Interviewer: What is the target?

Designer: A GatB/YqeY domain-containing protein from an Acidobacteriota bacterium, possibly just one domain of it. The site is helical and largely hydrophobic, with several charged side chains.

Interviewer: The target sequence is: MKSREKTTVNVLRMILSDLHNRKIAAGEDLDKEQIVAALRTAVKQRREAAEQFSQGGRQDRAEAELGEIEVIKAYLPKLLESDELSAAVDEAIANTGASLPSDMGKVMGQLMSRYQGRVDGKLANALVRQRLAG

The starting binder, a nanobody, is: QVQLQESGGGLVQPGGSLRLSCAASGTTFGMDLWGWYRQAPGKERELVASILIYLLEIYAESVEGRFTISRDNVKNTLYLQMNSLKPEDTAMYYCRDVLSGSWGQGTQVTVSS

Computed backbone of the complex, before any changes:
Amino acid sequence: MKSREKTTVNVLRMILSDLHNRKIAAGEDLDKEQIVAALRTAVKQRREAAEQFSQGGRQDRAEAELGEIEVIKAYLPKLLESDELSAAVDEAIANTGASLPSDMGKVMGQLMSRYQGRVDGKLANALVRQRLAG
Amino acid sequence: QVQLQESGGGLVQPGGSLRLSCAASGTTFGMDLWGWYRQAPGKERELVASILIYLLEIYAESVEGRFTISRDNVKNTLYLQMNSLKPEDTAMYYCRDVLSGSWGQGTQVTVSS
């Protein structure tokens, strides 16, 4: 078995173990949004580890972490690009009737539900806040 | 041990459709990673599609938009719906439980005019 194939299997085994633990904690099957969120968290953790290894002079370990990220990303939905995200935000505001900053939650909720894991939450939040601030 | 049995292969004309099935028996858990692979004569086995649990799918670029992977959790059966078949899709198709490394025996798909 090639080293890359073994690394791929090990990464996916760790991911499935994490998803299993999350299912147990939730007491029910995970939905798509929960699974995508878990995968994005796993990517973020590995990106942080890669940065720490690089700063510590361990570029070999940093590259290993980046390689694991690529395995996980194969299962992630492609995020909406800037203009697609802007249009989706405008649609969500229109559909919810939002006009005030206090309406942020219902706009974000509708947006996240409609695009299920395709929305960069940080960018979307900034856009919605901008549009509702008037 | 997971035991895998493929079925649904056959001879089909270009543009036709087939649905492959892979019945799993033994110990299975709904948090699985399953895949369909294929091997054309003289080539290495290649990934066609995989599904993480029952929700997150990936596809080889050559089959995206034409093939659909799915799973029936009640029957513990993995499916591959193959539409718009081309001669280059001719291969032996295998089901795999990726984590255990177990393979099925294969089912032949032949696409010819």
């Amino acid at each position: 078995m090639k080293s890359r194939e073994k690394t791929t299997v090990n990464v996916l085994r760790m991911i499935l173990s994490d998803l299993h633990n999350r299912k147990i904690a939730a007491g029910e099957d995970l939905d798509k949004e929960q699974i995508v969120a878990a995968l994005r968290t796993a990517v973020k953790q590995r990106r942080e580890a890669a940065e720490q290894f690089s700063q510590g002079g361990r570029q070999d370990r940093a590259e290993a972490e980046l390689g694991e990220i690529e395995v996980i990303k194969a299962y992630l939905p492609k995020l909406l690009e800037s203009d697609e995200l802007s249009a989706a935000v405008d649609e969500a505001i229109a559909n919810t009737g939002a006009s005030l900053p206090s309406d942020m939650g219902k706009v974000m909720g509708q947006l996240m539900s409609r695009y299920q894991g395709r929305v960069d939450g940080k960018l979307a939040n900034a856009l919605v806040r901008q549009r509702l601030a008037g | 041990q997971v035991q895998l049995q493929e079925s649904g292969g056959g001879l089909v004309q270009p543009g036709g459709s087939l649905r492959l099935s892979c019945a799993a028996s033994g110990t299975t858990f709904g948090m699985d990673l399953w895949g369909w692979y294929r091997q054309a004569p003289g080539k290495e086995r290649e990934l066609v599609a995989s599904i993480l649990i029952y929700l997150l799918e990936i596809y080889a670029e050559s089959v995206e938009g034409r093939f659909t992977i799915s799973r029936d959790n009640v029957k513990n059966t993995l499916y591959l719906q193959m539409n718009s078949l081309k001669p280059e899709d001719t291969a032996m198709y295998y089901c795999r439980d990726v984590l255990s490394g177990s393979w099925g025996q294969g089912t032949q798909v032949t696409v010819s005019s």

How should we read the results?

Designer: Every structure and outcome here is computed, not measured. Numbering is sequential along each chain, with no antibody scheme, and all substitutions are in the nanobody.

Interviewer: We begin in CDR1 with Leu33 to Tyr. The leucine rests against target Leu12 and Tyr75. If that were the only difference, would binding remain the same?

Designer: No, it is predicted to decrease, so Leu33 stays. No reliable pose emerges. An aromatic ring may be too bulky for that space.

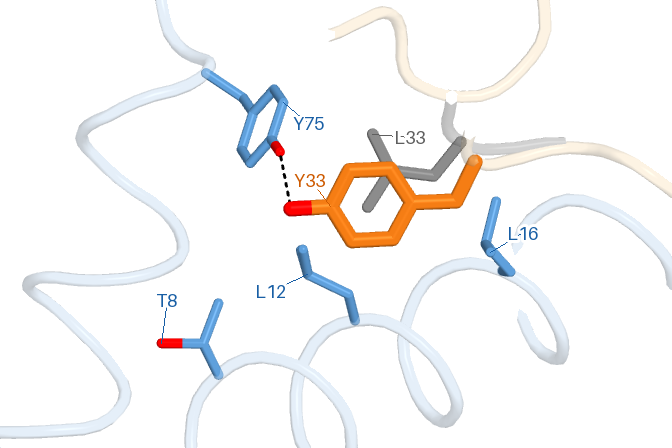
Leu33 to Tyr near target Leu12, Leu16 and Tyr75, with the old side chain gray, the new one orange and target residues blue. These views use one predicted model apiece and draw its polar contacts as dashes; the text goes by what most predictions agree on, which may be fewer bonds.

Interviewer: Met31 has no consistent contact with the target. Does Met31 to Ile leave binding intact?

Designer: Yes, predicted binding is essentially untouched. Isoleucine finds no steady partner either, and Met31 stays.

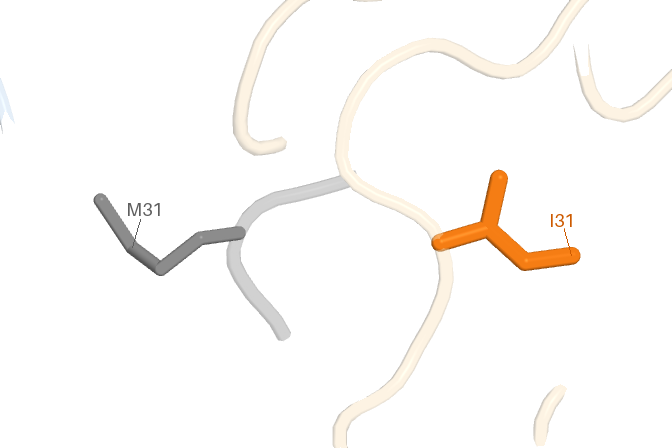
Met31 to Ile, with the old binder laid onto the new pose and no target residue close enough to draw.

Interviewer: Take Leu33 to Pro, again beside target Leu12 and Tyr75. Would you keep it or drop it?

Designer: Drop it; predicted binding suffers. The complex cannot be modelled with confidence. Proline restricts the backbone and removes an amide hydrogen, which may disturb the end of CDR1.

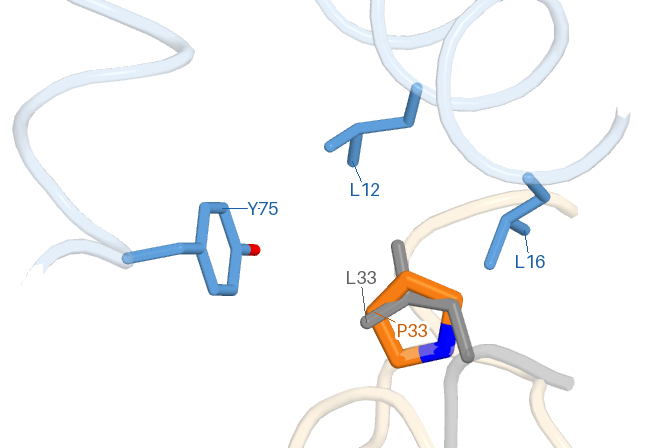
Leu33 to Pro, with target Leu12, Leu16 and Tyr75.

Interviewer: And Leu33 to Val, facing the same two residues? Is it likely to gain or lose affinity?

Designer: Likely to gain, by the prediction, making it the best design so far. Val33 holds target Leu12 but gives up Tyr75. Meanwhile binder Met31 reaches target His20, and binder Ser50 settles against Tyr75, to which it already hydrogen-bonds. A shorter hydrophobic side chain seems to let its neighbours come closer.

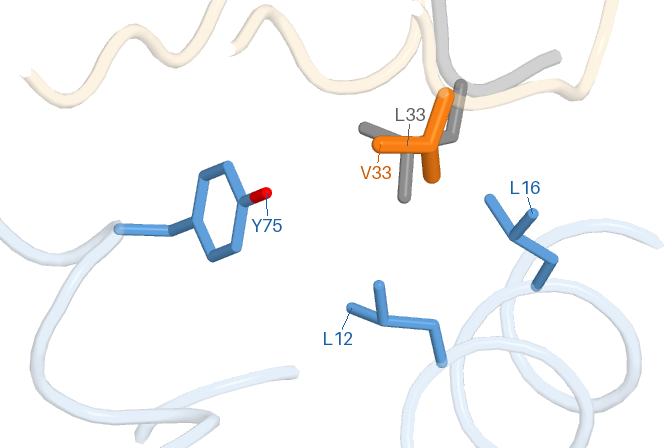
Leu33 to Val, with target Leu12, Leu16 and Tyr75.

Interviewer: One trial combines Asp32 to Trp, Arg96 to Trp and Leu99 to Glu. Asp32 grazes target Leu16, and Arg96 grazes target Glu5. Leu99, in CDR3, lies against target Arg13 and Leu16, with a backbone hydrogen bond to Arg13. Better or worse than the best design so far?

Designer: Far worse in the prediction, with no dependable pose, and all are discarded. Added bulk or a charge beside Leu16 could be responsible, but we cannot separate them.

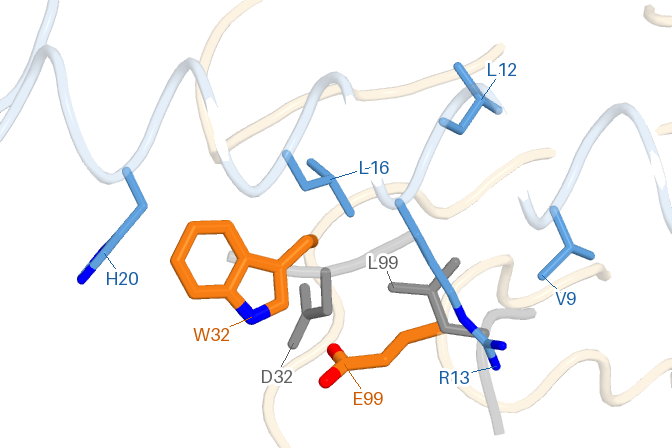
Leu99 to Glu and Asp32 to Trp, with target Leu12, Arg13, Leu16 and His20.

Interviewer: In CDR2, Ile58 contacts target Ala74 and Tyr75. With Ile58 to Lys alone, would binding remain the same?

Designer: Yes, it is expected to stay about the same, so Ile58 remains for now. Lysine keeps both contacts, probably using its hydrocarbon stem while its charge faces water.

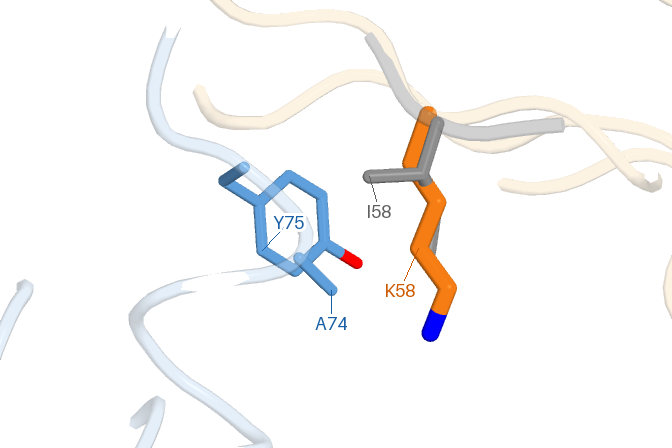
Ile58 to Lys, with target Ala74 and Tyr75.

Interviewer: Leu52 spans target Leu16 and Tyr75. Does Leu52 to Met leave binding intact?

Designer: No, it impairs predicted binding, and Leu52 stays. Methionine retains Tyr75 but loses Leu16. Leucine's branched tip apparently reaches both in a way the unbranched chain does not.

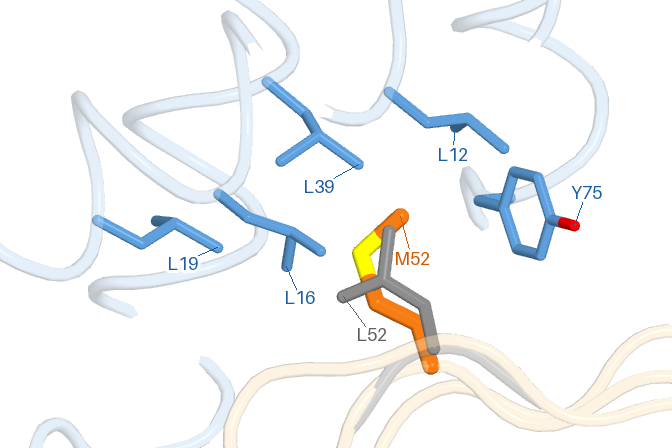
Leu52 to Met, with target Leu12, Leu16, Leu19 and Tyr75.

Interviewer: Asp32 only brushes target Leu16. Would you keep Asp32 to Asn or drop it?

Designer: Either way; predicted binding hardly shifts, and Asp32 is retained. Asparagine makes the same faint contact, suggesting the charge matters little here.

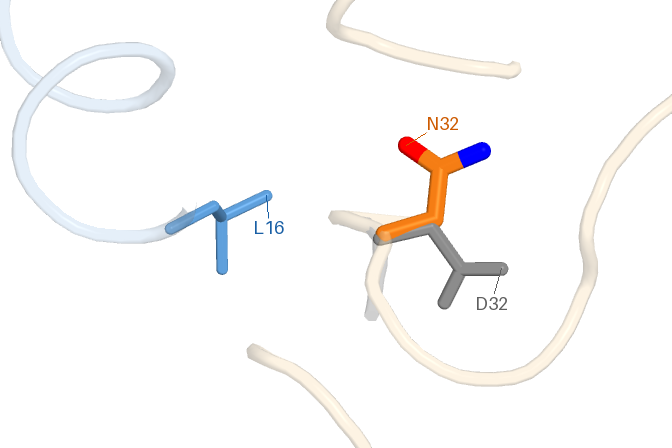
Asp32 to Asn, with target Leu16.

Interviewer: Consider Leu55 to Trp, Ile58 to Met and Leu99 to Trp together. On the target, Leu55 meets Lys32 and Ile35, Ile58 meets Ala74 and Tyr75, and Leu99 meets Arg13 and Leu16. Is affinity likely to rise or fall?

Designer: It is predicted to fall sharply, so none is kept. There is no trustworthy pose. Tryptophans may crowd surfaces that leucines already cover, though no single substitution can be blamed.

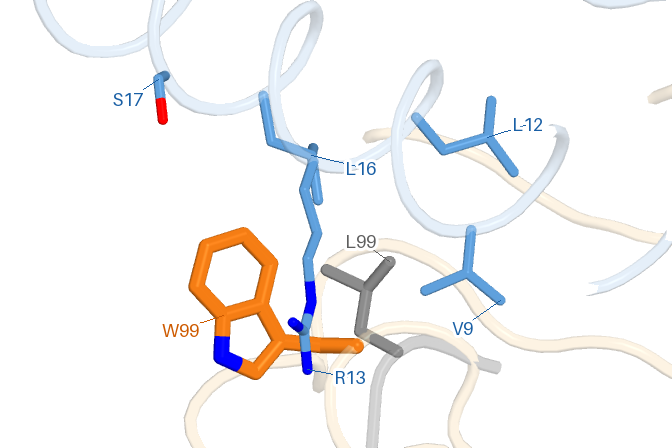
Leu99 to Trp, with target Val9, Leu12, Arg13 and Leu16.

Interviewer: What about Leu99 to Asn alone, at that contact with target Arg13 and Leu16? Would it bind better or worse?

Designer: Worse, according to the model, so Leu99 stays. The backbone hydrogen bond to Arg13 survives, but the packing against both residues goes, and binder Leu52 also loses Leu16. A polar amide is probably a poor cover for Leu16 and the hydrocarbon stem of Arg13.

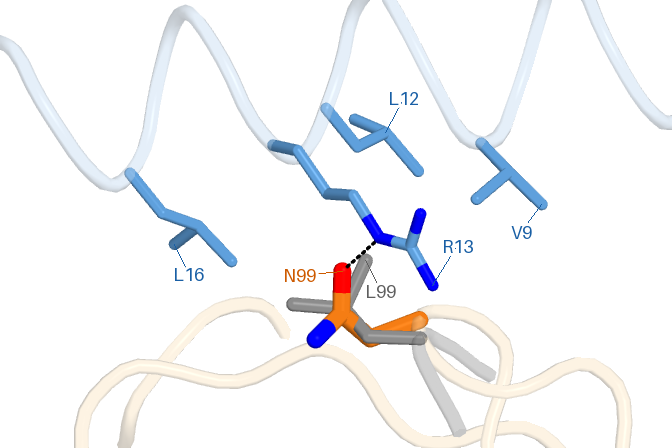
Leu99 to Asn, with target Val9, Leu12, Arg13 and Leu16.

Interviewer: Val33 sits against target Leu12. If Val33 to Ala were the only difference, would binding hold steady?

Designer: No, the prediction is a decrease, and valine stays. Alanine scarcely reaches Leu12. Binder Asp32 gains contact with target Leu16, but binder Met31 loses target Leu19 and His20, and binder Ser50 no longer rests on target Tyr75. The position seems size-selective: alanine is too small, while leucine and tyrosine are larger than ideal.

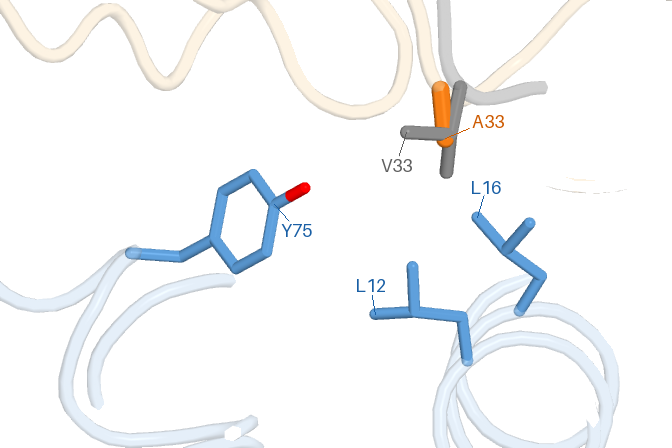
Val33 to Ala, with target Leu12, Leu16 and Tyr75.

Interviewer: Now Asp32 to Leu, Leu52 to Ile and Leu55 to Phe. On the target, Asp32 skims Leu16, Leu52 touches Leu16 and Tyr75, and Leu55 touches Lys32 and Ile35. Does the combination leave binding intact?

Designer: No, predicted binding is badly impaired, and the set is dropped. With no confident structure, the cause is unclear. All the new side chains are hydrophobic, so that property alone appears insufficient.

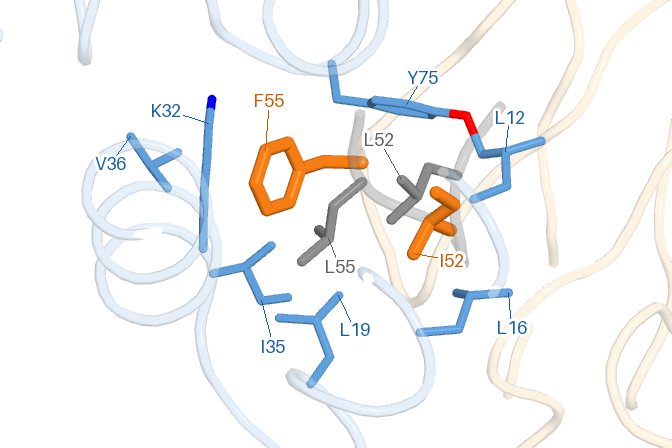
Leu55 to Phe and Leu52 to Ile, with target Leu16, Lys32, Ile35 and Tyr75.

Interviewer: Arg96 lies just within reach of target Glu5. Keep or drop Arg96 to Tyr?

Designer: Drop it; modelled binding weakens. Tyr96 meets target Val9, and binder Val98 gains target Leu12 and a backbone hydrogen bond to target Arg13. However, binder Met31 loses target His20, and binder Leu52 and Ile53 both lose target Leu16. The CDR3 gains seem to cost the other loops their fit, and the positive charge near Glu5 is gone too.

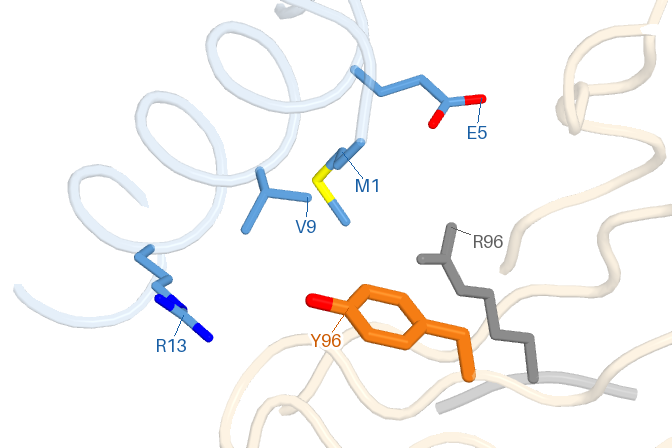
Arg96 to Tyr, with target Glu5, Val9 and Arg13.

Interviewer: Leu56 lies across target Lys32, Ile35 and Tyr75. Is Leu56 to Pro likely to gain or lose affinity?

Designer: Likely to lose a great deal in the prediction, so Leu56 stays. Proline keeps only a glancing contact with Tyr75, and the nanobody shifts. Binder Tyr54 lands on target Leu19, His20 and Lys23, while binder Met31 loses Leu19 and His20, and binder Ser50 loses its hydrogen bond to Tyr75. Proline probably both removes an anchor and bends CDR2.

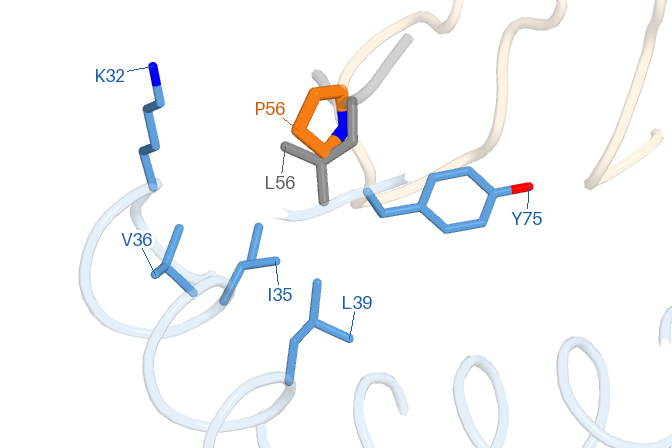
Leu56 to Pro, with target Lys32, Ile35, Val36 and Tyr75.

Interviewer: Another trial combines Leu55 to Val, Glu57 to Thr and Ile58 to Lys. On the target, Leu55 contacts Lys32 and Ile35, Glu57 grazes Ala74, and Ile58 contacts Ala74 and Tyr75. Better or worse?

Designer: Better, as modelled, and this becomes the best design so far. Val55 and Lys58 preserve the old contacts, Thr57 brushes Ala74 and Tyr75, and binder Leu99 adds target Val9. Lys58 alone makes little difference, so the smaller residues at 55 and 57 may ease the fit, but neither is isolated.

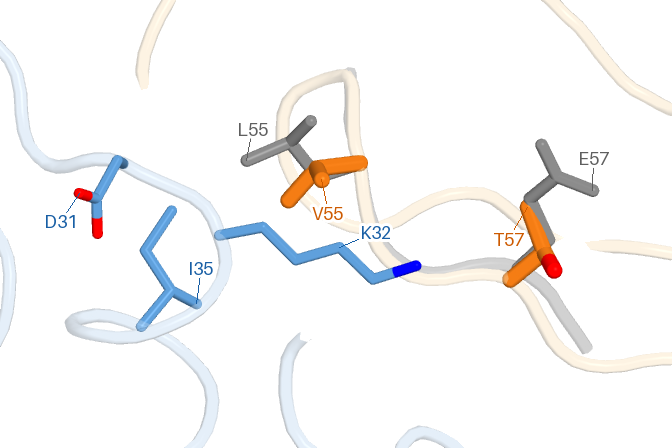
Leu55 to Val and Glu57 to Thr, with target Asp31, Lys32 and Ile35.

Interviewer: Tyr54 hydrogen-bonds to the backbone of target Leu30. With only Tyr54 to Gly, would binding remain the same?

Designer: No, it is predicted to increase, and this is now the best design so far. Gly54 has no steady contact, while binder Ile53 trades target Leu16 for target Ile35. The contacts don't clearly explain the gain; glycine may let the CDR2 turn adopt a more comfortable shape.

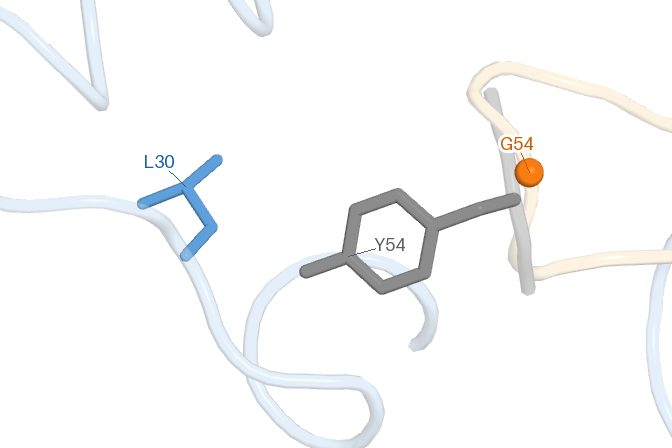
Tyr54 to Gly, with target Leu30.

Interviewer: Phe29 makes no lasting contact with the target. Does Phe29 to Asp leave binding intact?

Designer: Yes, essentially unchanged in the prediction, and Phe29 stays. Aspartate finds no partner either. Binder Leu99 loses target Val9, apparently at little cost.

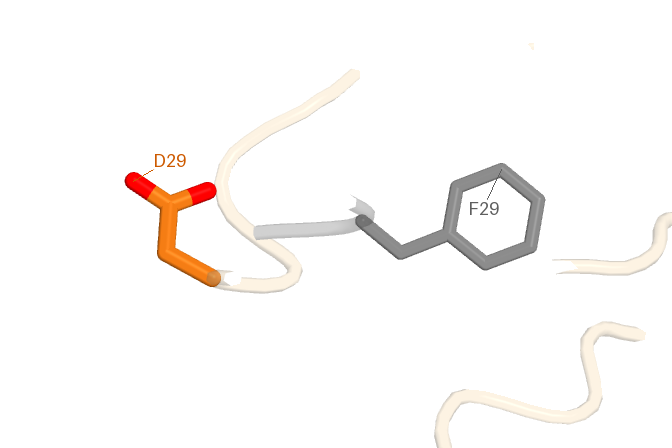
Phe29 to Asp, with the old binder laid onto the new pose and no target residue near enough to show.

Interviewer: Which design is best overall?

Designer: The one carrying Leu33 to Val, Tyr54 to Gly, Leu55 to Val, Glu57 to Thr and Ile58 to Lys. It is predicted to bind far better than the start, with a confidently modelled interface.

Its sequence is: QVQLQESGGGLVQPGGSLRLSCAASGTTFGMDVWGWYRQAPGKERELVASILIGVLTKYAESVEGRFTISRDNVKNTLYLQMNSLKPEDTAMYYCRDVLSGSWGQGTQVTVSS

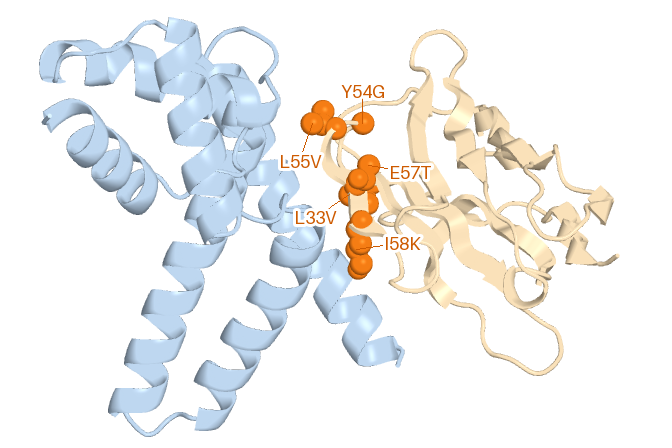
The whole final complex, target pale blue and binder pale orange, with side chains that differ from the start as orange spheres.

Interviewer: So what does this target want from a binder?

Designer: The predictions favor closely fitted aliphatic side chains. Valine at 33 covers target Leu12, leucine at 52 bridges target Leu16 and Tyr75, and leucine at 56 spans target Lys32, Ile35, Val36 and Tyr75, with binder Ile53 and Val55 also on Ile35. Leucine at 99 covers target Val9, Arg13 and Leu16, and binder Met31 reaches target Leu19 and His20.

Polar links accompany that packing: binder Ser50 to target Tyr75, the backbone of binder Leu99 to target Arg13, and a salt bridge from binder Arg96 to target Glu5. Glycine is favored at 54, and 58 accepts isoleucine or lysine.

The predictions argue against proline at 33 or 56, tyrosine at 33 or 96, alanine at 33, methionine at 52, asparagine at 99, and adding several bulky side chains at once.